What does a binder need in order to hold a surface that is greasy in the middle and polar around it? The target is a DUF5615 domain-containing protein from Bacteria. Its site is built mostly from helices: Ile16, Ala19, Leu91 and Leu94 offer oily packing, while Arg12, Glu15, Gln88 and Gln95 bring charge or hydrogen-bonding groups. A binder must cover the first group without leaving the second unsatisfied.

Target sequence: MKFKLDENFGTRTQEIFRAAGHDIQTVRSQELQGCLDRNLYEVCCKEQRCLITLDLDFADVISFPPCSASGIVVIRIPRNPGFALLEQLVLQFLQLLTQMPVEKKLWIVEVGRIRIHQSEAGK

The binder is an 86-residue miniprotein whose first two helices, and the loops and strands after them, face this site.

Starting binder sequence: QKKKRFRISFEEYLEIFFELKDEAKKQGLSSSEIADIFTAFIAAGNLDVESDYVSIDKKILEEFFAKYGEKFEAIRKLKEIYLKQQ

The two are predicted to dock like this:
Amino acid sequence: MKFKLDENFGTRTQEIFRAAGHDIQTVRSQELQGCLDRNLYEVCCKEQRCLITLDLDFADVISFPPCSASGIVVIRIPRNPGFALLEQLVLQFLQLLTQMPVEKKLWIVEVGRIRIHQSEAGK
Amino acid sequence: QKKKRFRISFEEYLEIFFELKDEAKKQGLSSSEIADIFTAFIAAGNLDVESDYVSIDKKILEEFFAKYGEKFEAIRKLKEIYLKQQ
């Protein structure tokens, strides 16, 4: 599957995605660091890549509709994460992805659960 | 039969994961072959993010050993840990 990873995903997490056979690009490799959230969202839509981010601003479905994207995944890291918590949450996401599609949806990955955004009635 | 699941620390699981990746690359496996192995390895693990452990169904793990245990040193290491706990 095709993903765009924000600047918070280092070498270890990138290699996890690649080992599982995913096509990833990072904002760093495309010189998108520090761009506005809207620009990143629009690039993801244009490139048909699911956005993987730590930034909760992308959980605003009015500003960033997942149905116009290949999906949006927001990973919530607590203030004082333990060792390798990000890798754990990434692997939790990838495990669920073997069973359920993320395309056109918002997934919020948290410690102990993954929440899938339900569409509002009508819009 | 009482214990259906094998448990390994997440740190050890992650070490095995990256050792396996390095070995598969050195053996010249295709990207498709690598993805098949790692998708199976990820799908077998049930990560408990509230604790430091990965829990794997023993039957699934034994099928994994039968398929890959002779090919990869990382999988032989995992099998040794498994047998020690039995």

The structures and binding outcomes here are all computed, and only experiments could confirm them. Each variant is built on the current lead, which at first is the starting design.

Leucine 14 to aspartate is the first replacement. Leu14, on the binder's helix 1, makes light contact with target Arg12, Ile16, Ala84 and Leu91. How does this variant stack up against the current lead on binding?

Result: Far behind it, by prediction, so the lead is unchanged. The model gives no reliable placement for Asp14, so its new contacts can't be read. The likely problem is a negative charge put among mostly oily neighbours, which nearby Arg12 does not appear to offset.

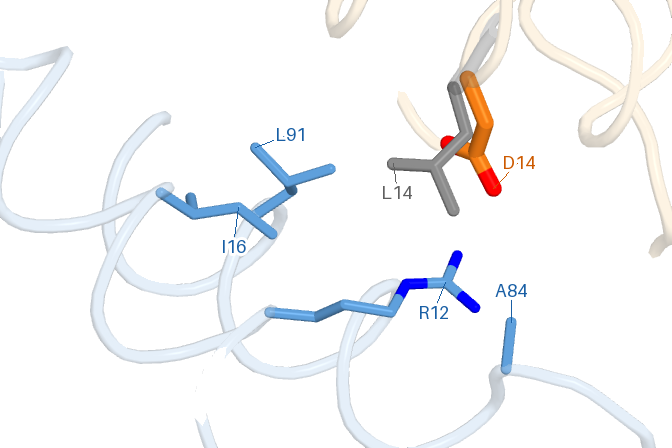
Leucine 14 to aspartate, laid onto the earlier design's pose, with the old side chain gray, the new one orange and target residues Arg12, Ile16, Ala84 and Leu91 blue. Each close-up shows one of several predicted models, with close polar atoms joined by dashes; some don't hold up in repeat predictions, and the text doesn't count them.

Next come three replacements together: phenylalanine 10 to leucine, isoleucine 34 to valine and valine 49 to lysine. Phe10 on helix 1 packs against target Ala84, Glu87, Gln88 and Leu91. Ile34 on helix 2 lightly touches Ala19, and Val49, in a loop, packs against Gln88, Leu89 and Val111. Is the binding of the binder to the target lower or higher after these changes?

Result: Lower, the model predicts, and the lead stays as it is. None of the three new residues is placed with confidence. Two side chains shrink and one gains a charge near oily Leu89 and Val111, and any of these could contribute; the combination can't say which matters.

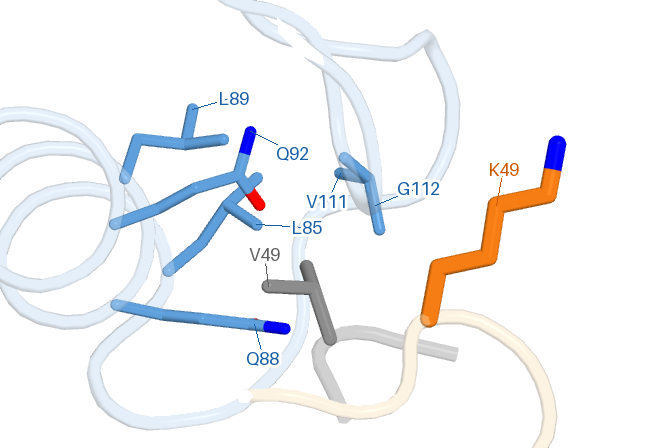
Valine 49 to lysine, shown with target residues Leu85, Gln88, Leu89, Gln92, Val111 and Gly112.

Now phenylalanine 10 to serine, alone. Phe10 still has its packing against target Ala84, Glu87, Gln88 and Leu91 to lose. Would you kindly say whether this variant is a gain or a loss for binding, in your view?

Result: Seemingly neither; the predicted binding is about the same, and the lead keeps Phe10. Ser10 packs only against Gln88, but the binder's Tyr13, Leu14 and Phe17 all now pack against target Leu91. These neighbours may make up for the missing ring.

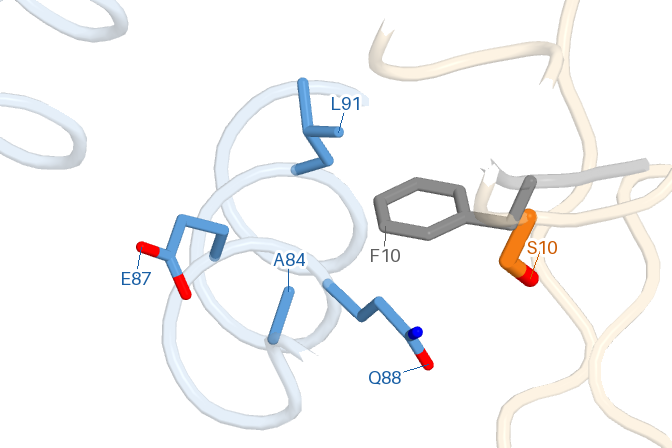
Phenylalanine 10 to serine, shown with target residues Ala84, Glu87, Gln88 and Leu91.

Tyrosine 13 to phenylalanine removes a single hydroxyl group. Tyr13, on helix 1, has only a light contact with target Leu91. Is complex formation with the target favoured or disfavoured by this replacement?

Result: Disfavoured, according to the prediction, and the lead does not change. Phe13 has no dependable modelled position. The one light contact of Tyr13 does not explain the drop; the change itself suggests that the hydroxyl is useful, though its role is not visible.

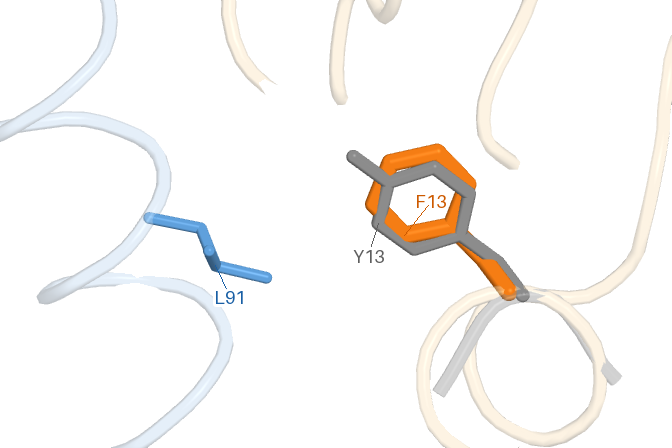
Tyrosine 13 to phenylalanine, shown with target residue Leu91.

Position 14 returns, this time with leucine 14 to methionine. The leucine's contacts with target Arg12, Ile16, Ala84 and Leu91 are all light. How does the variant stack up against the current lead on binding?

Result: Ahead of it, in the model's estimate, and Met14 is carried forward. The new side chain packs firmly against Ile16 and Leu91. Methionine is oily like leucine but longer and more flexible, which probably helps it settle against those two residues.

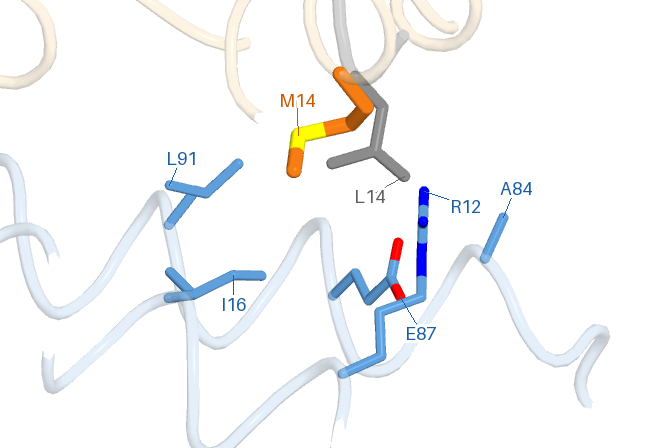
Leucine 14 to methionine, shown with target residues Arg12, Ile16, Ala84, Glu87 and Leu91.

With Met14 in place, Tyr13 packs against target Leu91 more fully than before. The replacement is tyrosine 13 to leucine. Is the binding of the binder to the target lower or higher afterwards?

Result: Much lower, by prediction, so Tyr13 stays. Leu13 can't be placed with confidence. Leucine is oily enough to meet Leu91, but it has neither the aromatic ring nor the hydroxyl, and oiliness alone seems not to be enough here.

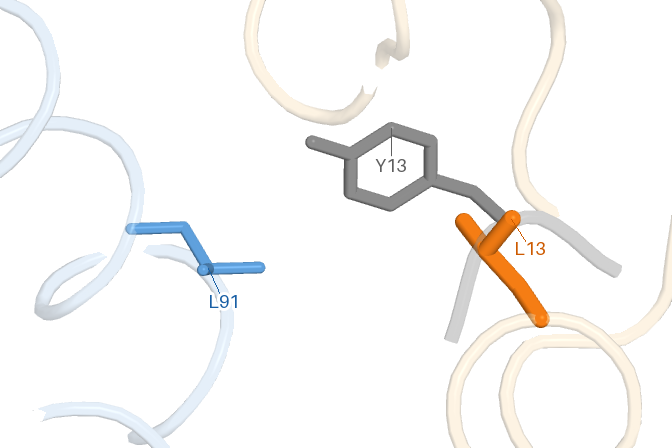
Tyrosine 13 to leucine, shown with target residue Leu91.

Phenylalanine 17 to tyrosine adds a hydroxyl to a ring. Phe17, on helix 1, packs against target Ile16 and Ala19. Would you call this variant a gain or a loss for binding?

Result: Seemingly a loss, and a large one in the computed ranking; the lead keeps Phe17. Tyr17 has no trustworthy modelled contacts. A plausible reason is that the added polar group is poorly suited to a spot lined by oily Ile16 and Ala19.

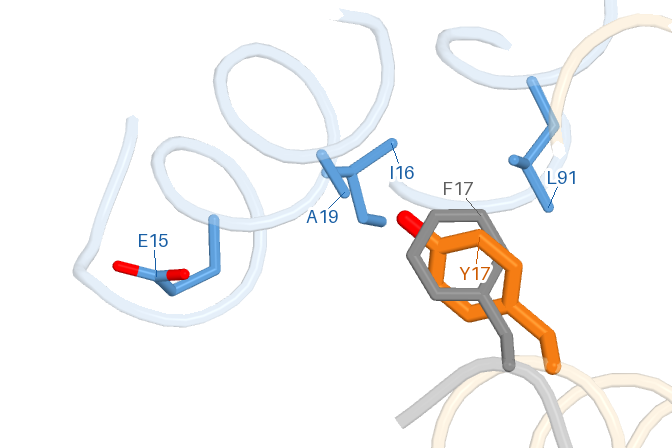
Phenylalanine 17 to tyrosine, shown with target residues Glu15, Ile16, Ala19 and Leu91.

Three replacements arrive together: phenylalanine 18 to serine, isoleucine 34 to methionine and phenylalanine 38 to valine. Phe18 on helix 1 packs against target Arg12 and Ile16. On helix 2, Ile34 lightly touches Ala19, and Phe38 packs against it. Is complex formation with the target favoured or disfavoured?

Result: Disfavoured, the model suggests, and none of the three is kept. Ser18 finds no lasting contact, Met34 touches Ala19 as lightly as before, and Val38 packs against Ala19 and Ala20. The side chain of binder Thr39 gains a hydrogen bond to the backbone of Ala20, but binder Lys21 loses its salt bridge with Glu15. Lost packing at position 18 may contribute, though the edits can't be separated.

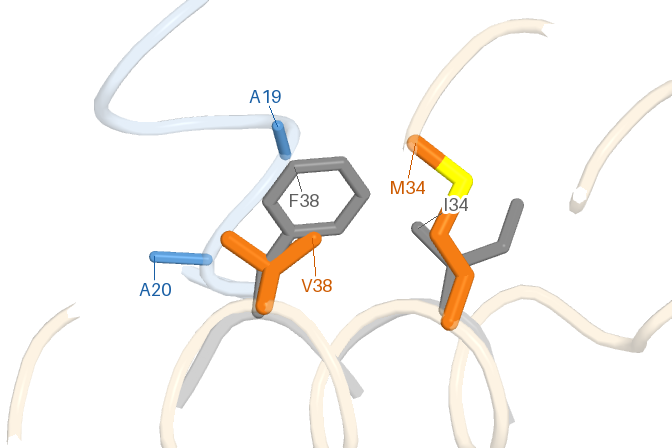
Phenylalanine 38 to valine and isoleucine 34 to methionine, shown with target residues Ala19 and Ala20.

Alanine 35 to glycine is a very small change. Ala35, on helix 2, lightly touches target Ala19, Ala20 and Gly21. How does this variant stack up against the current lead on binding?

Result: Behind it, in the prediction, so Ala35 remains. Gly35 keeps the same three light contacts, which therefore do not explain the drop.

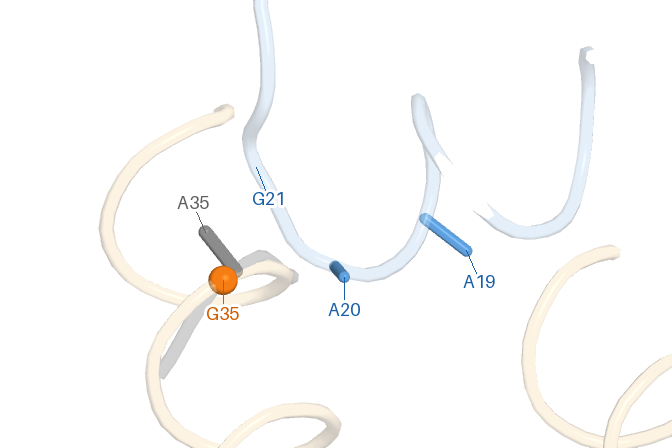
Alanine 35 to glycine, shown with target residues Ala19, Ala20 and Gly21.

Leucine 47 to phenylalanine changes a residue on the binder's strand 2. In the current lead, Leu47 packs against target Gln88. Is the binding of the binder to the target lower or higher after this replacement?

Result: Much higher, by prediction, and Phe47 joins Met14 in the lead. Phe47 packs against Leu91, Gln92 and Gln95. Elsewhere, binder Phe10 gains packing on Ala84, and the backbone of binder Ala43 gains a hydrogen bond to Gln95. The larger aromatic side chain probably covers more of the target's surface.

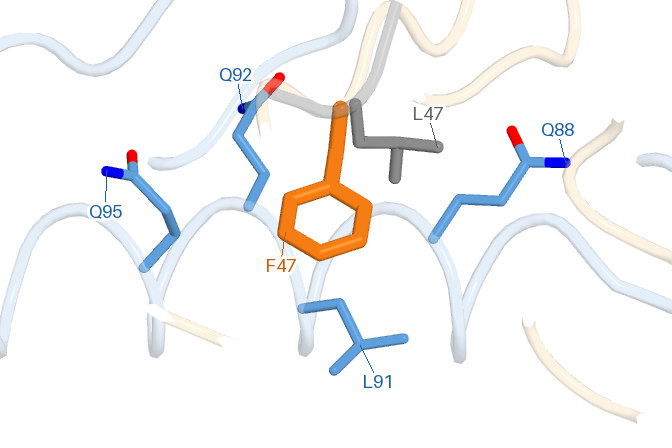
Leucine 47 to phenylalanine, shown with target residues Gln88, Leu91, Gln92 and Gln95.

Isoleucine 42 to threonine comes next. Ile42, on helix 2, packs against target Leu91, Leu94 and Gln95. Is this variant a gain or a loss for binding, in your view?

Result: Seemingly a heavy loss, as modelled, and Ile42 stays. The backbones of Thr42 and Gly45 form hydrogen bonds to Gln95, and that of Phe47 forms one to Gln92. Yet Thr42 no longer packs against the two leucines, and binder Lys21, Ala43 and Glu50 lose packing on Glu15, Thr98 and Val111. Threonine is smaller and more polar, so it probably suits the leucines poorly.

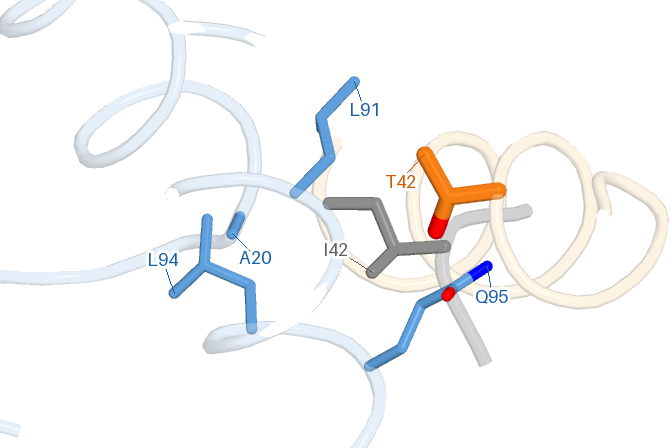
Isoleucine 42 to threonine, shown with target residues Ala20, Leu91, Leu94 and Gln95.

Phenylalanine 17 to tyrosine is tried again, now with Met14 and Phe47 both present. Phe17 still packs against target Ile16 and Ala19. Is complex formation with the target favoured or disfavoured?

Result: Strongly disfavoured, the model predicts again, and the lead is unchanged. Tyr17 still lacks a reliable position. The improved surroundings do not rescue it, which fits the idea that a hydroxyl is unwelcome here.

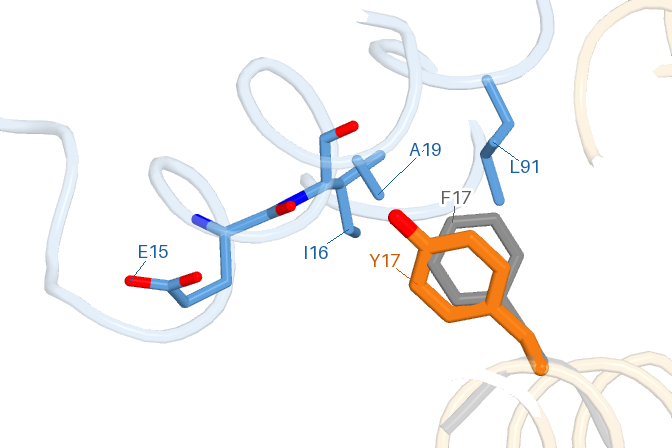
Phenylalanine 17 to tyrosine, laid onto the earlier design's pose, with target residues Glu15, Ile16, Ala19 and Leu91.

Lysine 21 to tyrosine trades a positive charge for a neutral aromatic ring. Lys21, on helix 1, forms a salt bridge with target Glu15 and packs against Glu15 and Ala19. How does the variant stack up against the current lead on binding?

Result: Roughly level, by prediction, and the lead keeps Lys21. Tyr21 forms a hydrogen bond to Glu15 and packs against Glu15 and Ala19. Binder Ile34 gains packing on Ala19, and the backbones of Ile42 and Gly45 gain hydrogen bonds to Gln95, while Ala43 loses Thr98. Tyrosine probably holds its own because it still offers Glu15 a polar partner.

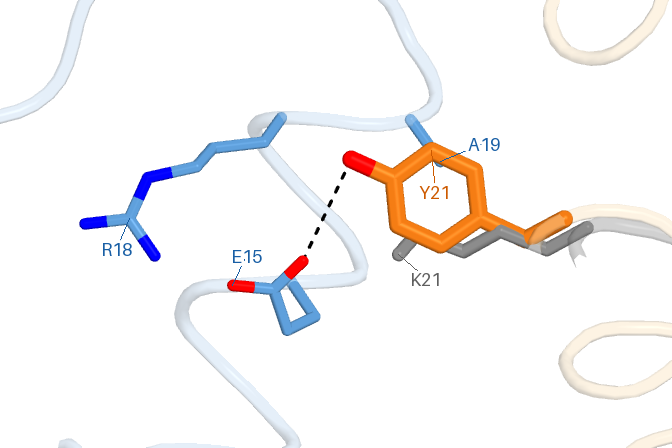
Lysine 21 to tyrosine, shown with target residues Glu15, Arg18 and Ala19.

Lysine 21 to methionine keeps a long side chain but removes its charge. The salt bridge with target Glu15 and the packing on Glu15 and Ala19 are again at stake. Is the binding of the binder to the target lower or higher?

Result: Much lower, in the computed ranking, so Lys21 stays. Met21 packs against Ala19 alone. Binder Phe38 gains packing on Ile16, Ala20 and Leu91, but Phe17 loses Ala19, Ile42 loses Leu91 and Ala43 loses Thr98. Methionine can't answer the charge of Glu15, which is the likely cost.

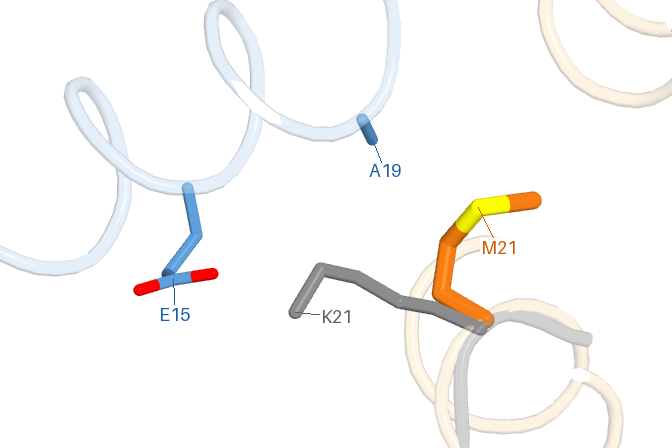
Lysine 21 to methionine, shown with target residues Glu15 and Ala19.

Three more replacements come as a set: lysine 3 to proline, alanine 35 to glycine and glycine 45 to serine. Lys3, in a loop, has no lasting target contact. Ala35 lightly touches target Ala19, Ala20 and Gly21, and Gly45, in another loop, lightly touches Gln95. Is this variant a gain or a loss for binding?

Result: Seemingly a gain, by prediction, and all three are carried forward. The contacts do not explain it: each position touches what it did before, and the backbone of binder Ala43 even loses its hydrogen bond to Gln95. Glycine 35 ranks lower when tried alone on an earlier lead, so the benefit can't be assigned to any one edit.

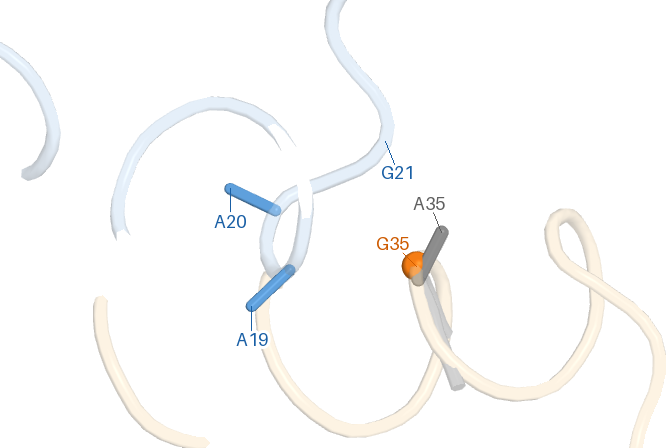
Alanine 35 to glycine, shown with target residues Ala19, Ala20 and Gly21.

Phenylalanine 17 to methionine tests an oily side chain without a ring. Phe17 packs against target Ile16 and Ala19. Is complex formation with the target favoured or disfavoured by this replacement?

Result: Disfavoured, the model indicates, and Phe17 remains. Met17 only grazes Leu91, and binder Phe18 loses its packing on Ile16. Without the aromatic ring, the side chain seems to fill this spot less well.

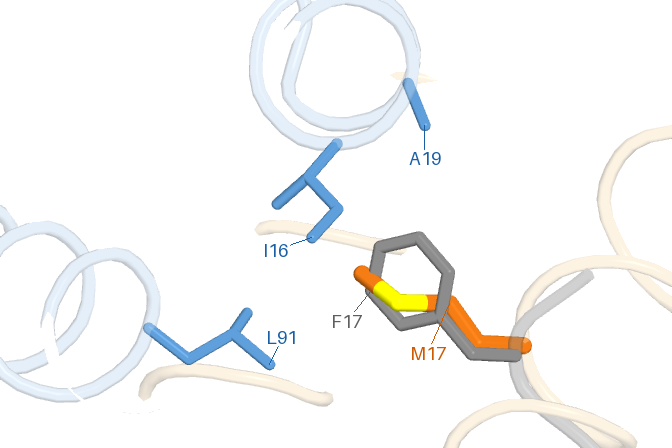
Phenylalanine 17 to methionine, shown with target residues Ile16, Ala19 and Leu91.

Which design stands at the end? It is the lead carrying Pro3, Met14, Gly35, Ser45 and Phe47, predicted to bind far better than the starting design.

Final binder sequence: QKPKRFRISFEEYMEIFFELKDEAKKQGLSSSEIGDIFTAFIAASNFDVESDYVSIDKKILEEFFAKYGEKFEAIRKLKEIYLKQQ

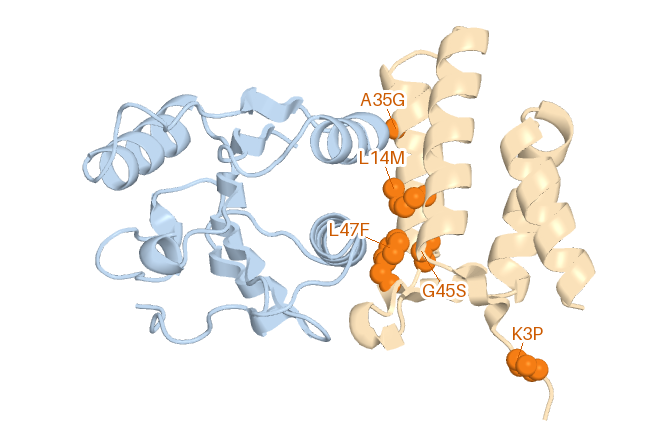
The whole final complex, with the target pale blue, the binder pale orange and the side chains that differ from the start shown as orange spheres.

What, then, does this target want from a binder? The predictions favour an oily core with a few well-placed polar groups. Around target Ile16, Ala19 and Leu91, they favour phenylalanine at binder position 17, where both tyrosine and methionine do worse, and methionine at 14, where leucine is weaker and aspartate much worse. Isoleucine at 42 suits Leu91 and Leu94 better than threonine, and phenylalanine at 47 is strongly preferred to leucine.

Polar groups matter too. Position 21 needs a partner for target Glu15: lysine and tyrosine rank level, while methionine falls far behind. Tyrosine at 13 outranks both phenylalanine and leucine, though its contacts do not show why.

Some lessons stay tentative. Phe10 packs widely, yet serine alone matches it in the starting design. Positions 18, 34, 38 and 49 change only in groups, so keeping their oily side chains is a cautious choice, not an isolated result. The value of Pro3, Gly35 and Ser45 is known only for the set. Above all, the predictions advise against a charge at position 14, a hydroxyl at 17, a smaller polar residue at 42 and an oily side chain facing Glu15 from position 21.